The target is the flagellar basal body rod protein FlgB from Betaproteobacteria.

Target sequence: MEATESVTLQLVSKALDAASLRQQAIAANIANVSTAGYRPVRVSFEDQLQAARSQLNTGGKLDASALSGLQPRLVETGETVAGDSTANLDMQTAELARNAIQYQALLKGLSHHFAMMGTIINEGKR

Starting nanobody, numbered sequentially along the chain: DVQLQESGGGLVQAGGSLRLSCAASGSISRFYLIGWWRQAPGKEREFVARILDGGTITLADSVKGRFTISIDSAENTLALQMNRLKPEDTAVYYCFALYRGNYWGQGTQVTVSS

Structure prediction before any mutation:
Amino acid sequence: MEATESVTLQLVSKALDAASLRQQAIAANIANVSTAGYRPVRVSFEDQLQAARSQLNTGGKLDASALSGLQPRLVETGETVAGDSTANLDMQTAELARNAIQYQALLKGLSHHFAMMGTIINEGKR
Amino acid sequence: DVQLQESGGGLVQAGGSLRLSCAASGSISRFYLIGWWRQAPGKEREFVARILDGGTITLADSVKGRFTISIDSAENTLALQMNRLKPEDTAVYYCFALYRGNYWGQGTQVTVSS
């Protein structure tokens, strides 16, 4: 139980770091929306996070090896900045909202997981 | 917090070369992004070059083929090698790092005379 709880807390910490980095990446993209030569960046964490969430939803346990592979980092988007600064700003704002929704979904999934464990414990205690 | 200190600026003739350095507190390998921006008098700050933590290098079109960006792991410094300098490269050059926050250096003046 303590090892499982420690892994879950580390995962939440890494997800919060990724959200913080993504917000900073979005801020950098917005600040450079009209900067010649600038190419937007994004955080490469989402696929790893979704894989980790799938393991939790199936009742699987994350271990130290899986956590060592979860590392937020910046990559280029592969798209060039369009000349329309308003459209580029709208795109970055949508990414921010999606990031917040993804975090809320992760936290609700973890809360549901802990609520399920709490129900089992309470039934065992009677 | 991260502290950044630029050096290597100065006066140079058009066509000449200059090498800027940026010393960082703590290991540069911890940064998600480190790079150079510049600001000419009366103009907006503009992007010059950056390195992402995965090693991806991006240079502005205006400096491609003339500038090279690199990390010296032994010295723990970011470098900008500027060749074939033009008067329009005259600016204050700022080192920038993204870690757990956005951090700027104080800037170093580069002046290119004709």

All structures and outcomes here are computed predictions, and none rests on measurement.

## Candidate 1: T58G

The mutation removes the side chain of binder T58, in CDR2, which lies against target R39 and hydrogen-bonds to target E76. Seemingly, the variant's predicted affinity is lower than that of the starting design, which remains the template, the best design so far. No reliable binding pose emerges. Glycine probably costs a polar contact and may also loosen the backbone.

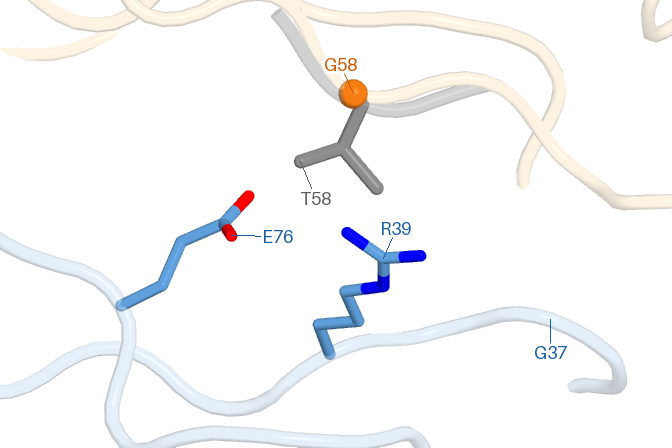
T58G beside target G37, R39 and E76, with the old side chain in gray, the new in orange and target residues in blue. Each close-up shows one of several predicted models, with close polar atoms joined by dashes; only those that persist from model to model count as bonds in the text.

## Candidate 2: L33V and L98F

Binder L33, in CDR1, touches target L74 and is shortened, while binder L98, in CDR3, touches target Q24 and becomes aromatic. Set against the template, the variant's predicted binding is far inferior, and both mutations are dropped. The complex cannot be modelled with confidence, and this pair alone does not show which change is responsible.

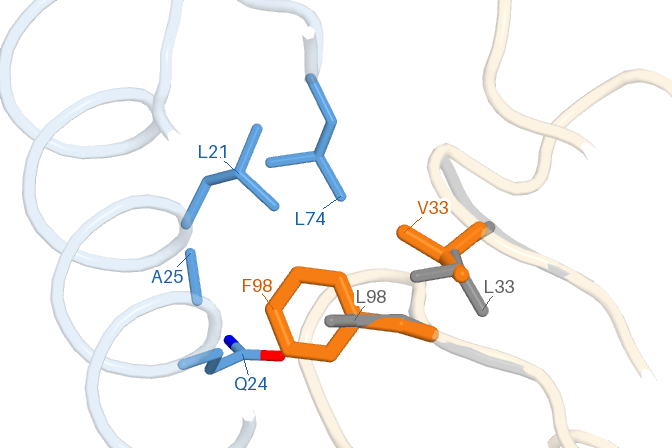
L33V and L98F laid onto the template's pose, with target L21, Q24, A25 and L74.

## Candidate 3: Y99F

Binder Y99, in CDR3, only grazes target Q24, and the mutation removes its hydroxyl. The prediction for Y99F is a probable wash, so the template stands. F99 makes no persistent contact, and binder T58 loses its packing against target R39. The hydroxyl appears to contribute little.

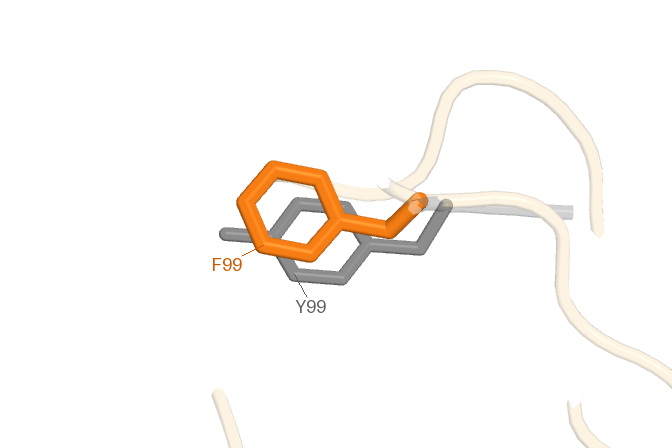
Y99F, with no target residue near enough to be drawn.

## Candidate 4: Y32H

In CDR1, binder Y32 rests against target L21 and L74. In summary, Y32H is a predicted improvement, and it enters the template. Histidine touches the same leucines, while packing is lost between binder D53 and target R73 and between binder T58 and target R39. A smaller ring may sit more comfortably here, but the contacts do not explain the gain.

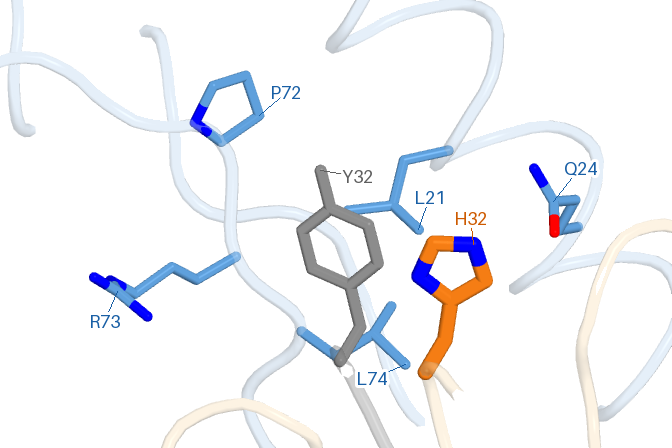
Y32H among target L21, Q24, P72, R73 and L74.

## Candidate 5: D53S

Binder D53, in CDR2, now only brushes target R73 and L74, and serine removes its charge. Following D53S, modelled binding is essentially unaltered, and the template keeps aspartate. Serine brushes the same residues, which suggests that the charge adds little in this setting despite the nearby arginine.

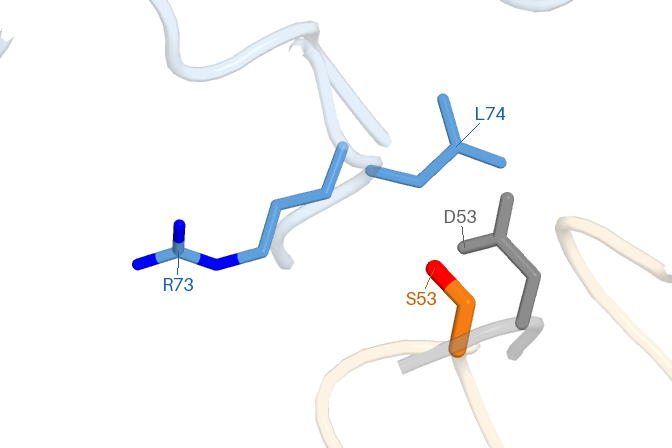
D53S beside target R73 and L74.

## Candidate 6: L52V

Binder L52, in CDR2, lies on the target's strand residues V41, L74 and V75. Once L52V is in the sequence, affinity is expected to be about unchanged, and the mutation is not kept. The shorter valine scarcely reaches target V41 and L74, but binder D53 now meets target R73 and hydrogen-bonds to the backbone of target L74. These gains may offset the lost hydrophobic packing.

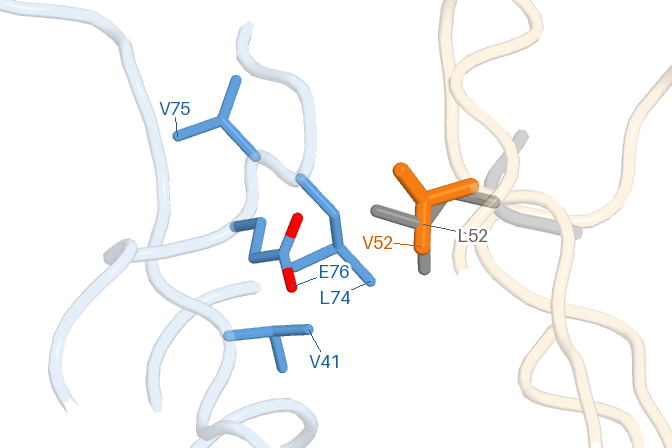
L52V with target V41, L74, V75 and E76.

## Candidate 7: L98F

Phenylalanine is now introduced alone at binder L98, which in this template makes only glancing contact with target Q24. The variant's predicted affinity appears far lower than the template's, so leucine stays. No dependable pose is found, and the ring may be too bulky for the space beside the target helix. L98F could therefore account for the loss in candidate 2, leaving the effect of L33V unknown.

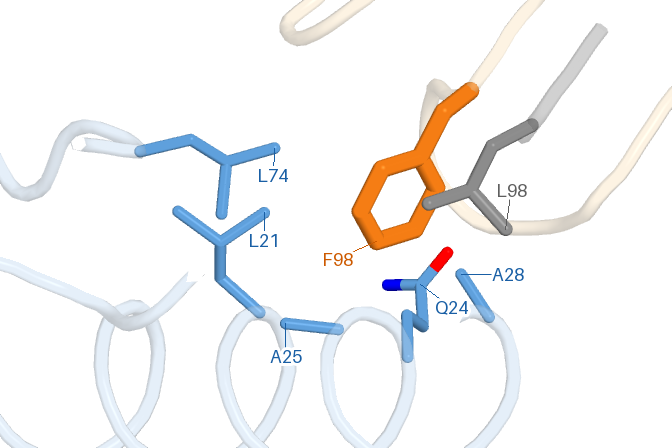
L98F with target L21, Q24, A25, A28 and L74.

## Candidate 8: R50V and D53W

Both mutations put hydrophobic side chains in CDR2. Binder R50 forms a salt bridge with target E76 and a hydrogen bond to the backbone of target R39, whereas binder D53 skims target R73 and L74. Compared with the template, the variant is far inferior in computed binding and is discarded. Its placement on the target is uncertain. Valine can replace neither of the arginine's interactions, a plausible cause, although the bulky tryptophan may contribute.

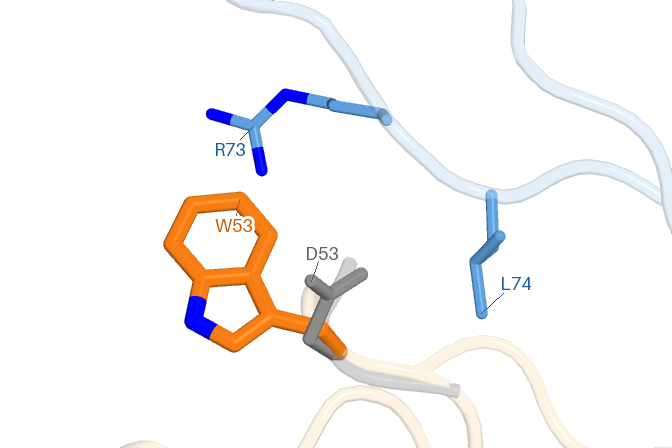
D53W laid onto the template's pose, beside target R73 and L74.

## Candidate 9: L98Y

Tyrosine replaces binder L98, the CDR3 residue lightly touching target Q24. The prediction for L98Y is a probable impairment, and a large one, so the template is retained. Again no trustworthy pose results. Since phenylalanine and tyrosine behave alike, the likely difficulty is their shared ring, for which a hydroxyl does not compensate.

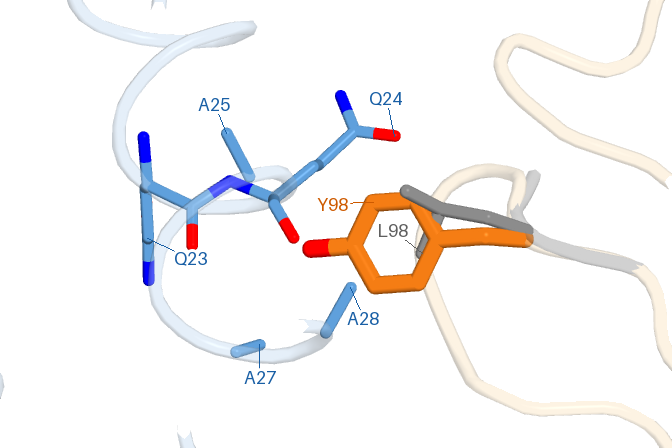
L98Y laid onto the template's pose, with target Q23, Q24, A25, A27 and A28.

## Candidate 10: D53S and L98F

This candidate combines changes at binder D53, which grazes target R73 and L74, and binder L98, which grazes target Q24. In sum, the pair is a large predicted setback and is not carried forward. The model settles on no convincing pose. Because D53S alone is neutral and L98F alone is very damaging, phenylalanine is the probable cause.

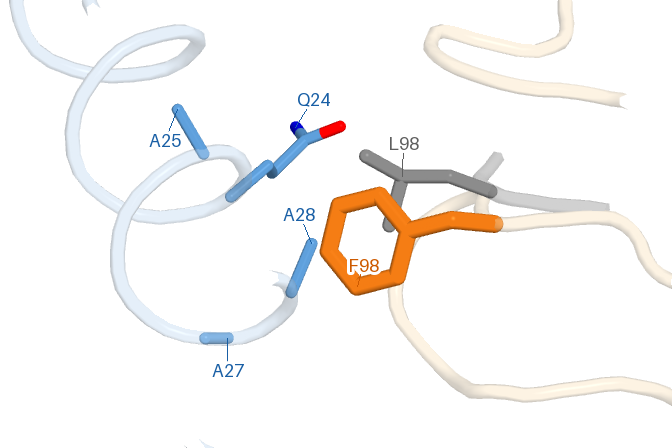
L98F with target Q24, A25, A27 and A28.

## Candidate 11: G55D

Binder G55, in CDR2, has no lasting contact with the target and receives an acidic side chain. Following G55D, predicted binding is enhanced, and the variant becomes the template. D55 shows no stable contact in this comparison either, but binder D53 gains packing against target R73 and a hydrogen bond to the backbone of target L74. Aspartate may steady the loop, or its negative charge may draw the loop toward the target arginine.

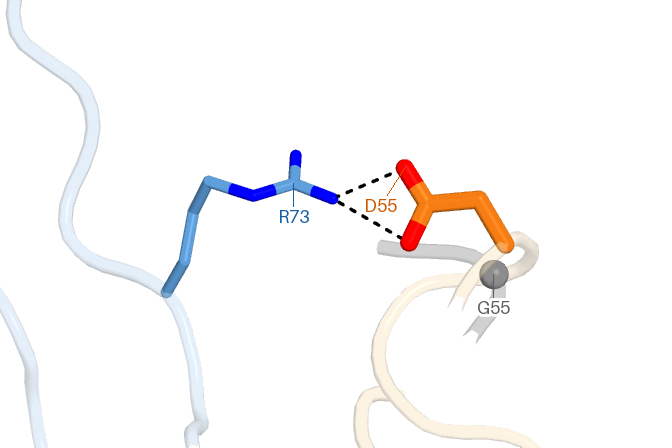
G55D near target R73.

## Candidate 12: T58N and L98I

Binder T58, in CDR2, touches and hydrogen-bonds to target E76, and binder L98, in CDR3, now rests on target Q24. Once T58N and L98I are in the sequence, affinity is expected to be higher, and both join the template.

N58 only just reaches target E76, while I98 keeps the contact with target Q24. Nearby, binder F96 settles onto target A28. Binder N102 packs against target Q24 and hydrogen-bonds to its backbone, while the backbone of binder R100 loses its bond to that glutamine. Isoleucine branches closer to the backbone than leucine and may seat CDR3 better along the helix, but neither mutation is tested alone, so the credit belongs to the pair.

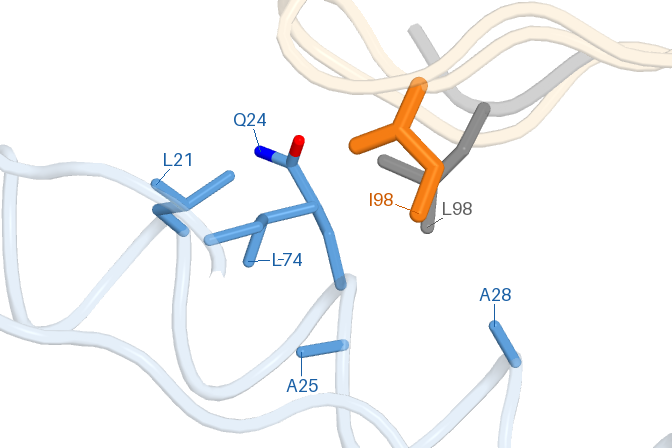
L98I with target L21, Q24, A25, A28 and L74.

## Candidate 13: F96Y

Binder F96, in CDR3, lies against target A28, and the mutation adds a hydroxyl to its ring. Seemingly, the variant's computed affinity is about the same as the template's, and phenylalanine stays. Y96 covers the same alanine, so the ring probably supplies the contact while the hydroxyl is merely tolerated.

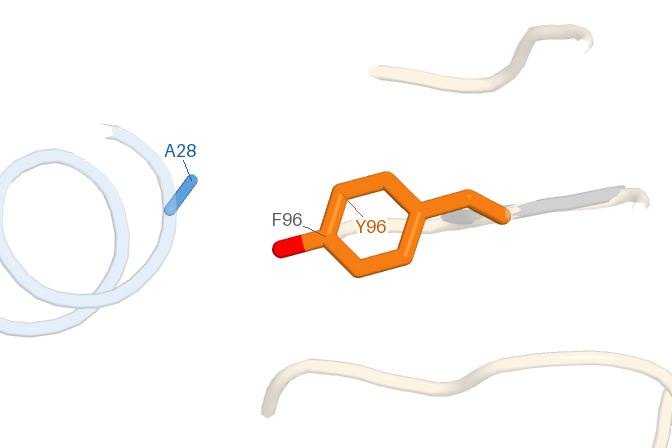
F96Y beside target A28.

## Candidate 14: R100L and N102F

Two polar CDR3 residues become hydrophobic. Binder R100 skims target Q24, and binder N102 both packs against that residue and hydrogen-bonds to its backbone. Set against the template, the variant is inferior in modelled binding and is put aside. L100 bonds to target Q24 through its own backbone, and F102 shifts to target A27. Losing the asparagine's hydrogen bond may outweigh these new contacts, though the two mutations are not separated.

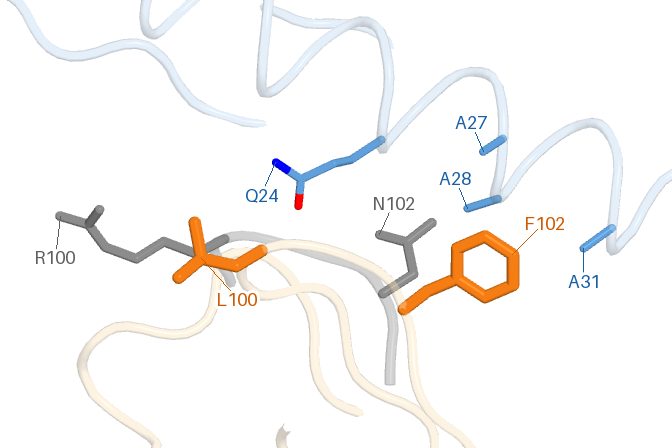
R100L and N102F with target Q24, A27, A28 and A31.

## Candidate 15: H32L and G101T

Binder H32, in CDR1, contacts target L21 and L74, and the backbone of binder G101, in CDR3, hydrogen-bonds to target Q24. The forecast for this pair is a probable impairment of large size, and neither mutation is adopted.

L32 touches target L21 and Q24 but leaves target L74, as does binder L33. T101 holds no steady contact, binder F96 leaves target A28, and binder N102 loses its hydrogen bond. New contacts from binder I98 to target A28 and from the binder R100 backbone to target Q24 apparently fail to compensate. Threonine may distort a turn that needs glycine, or leucine may fit less well than a flat ring; either could explain the loss.

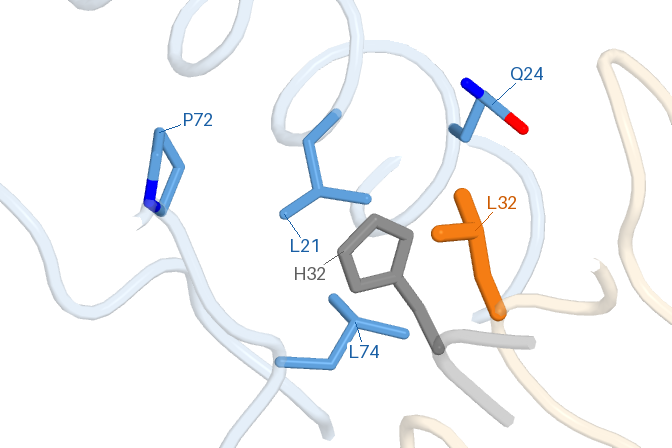
H32L with target L21, Q24, P72 and L74.

## Candidate 16: N58I and I98L

Binder N58, in faint contact with target E76, becomes isoleucine, and binder I98, against target Q24, reverts to leucine. Overall, the pair is a large predicted setback, and the template stands. I58 packs against target E76 and L98 against target Q24. The binder R100 backbone regains its bond to that glutamine, while binder F96 and N102 lose their packing on the helix.

This partial reversal of candidate 12 suggests that I98 shapes CDR3. However, a nonpolar side chain against a carboxylate may also be costly, so the loss cannot be assigned to either position alone.

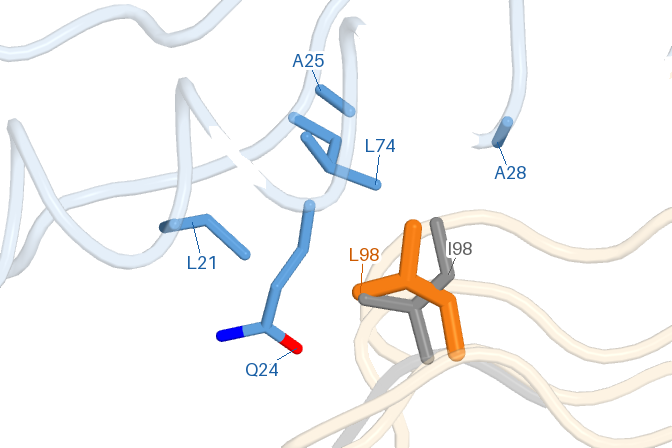
I98L with target L21, Q24, A25, A28 and L74.

## The resulting design

The best design is candidate 12, which carries Y32H, G55D, T58N and L98I. It is predicted to bind far better than the starting nanobody, with a confidently modelled interface.

Final sequence: DVQLQESGGGLVQAGGSLRLSCAASGSISRFHLIGWWRQAPGKEREFVARILDGDTINLADSVKGRFTISIDSAENTLALQMNRLKPEDTAVYYCFAIYRGNYWGQGTQVTVSS

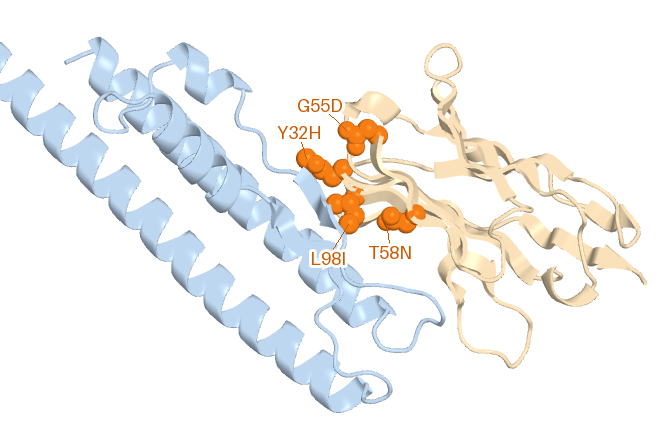
The whole final complex, with the target in pale blue, the binder in pale orange and side chains that differ from the start as orange spheres.

## What the predictions favor

Along the target helix, the predictions favor a close-fitting CDR3. Binder I98 rests on target Q24, binder G101 and N102 hydrogen-bond to it, and either phenylalanine or tyrosine at binder position 96 covers target A28. At target L21 and L74, they prefer histidine to tyrosine at binder position 32, with binder L33 alongside.

On the target strands, they favor hydrophobic packing bordered by complementary charges. Binder L52 covers target V41, L74 and V75, though valine is tolerated. Binder R50 pairs with target E76, and in the final model binder D55 forms a salt bridge with target R73. The binder's framework residues W37, R45, E46 and F47 engage the target between A31 and Y38, but their preferences are untested.

The clearest things to avoid in the binder are phenylalanine or tyrosine at position 98 and glycine at position 58, where the favored designs carry a small polar side chain. On the less direct evidence of paired mutations, the predictions also discourage hydrophobic replacements for R50, N58 or N102, and the combination of H32L with G101T.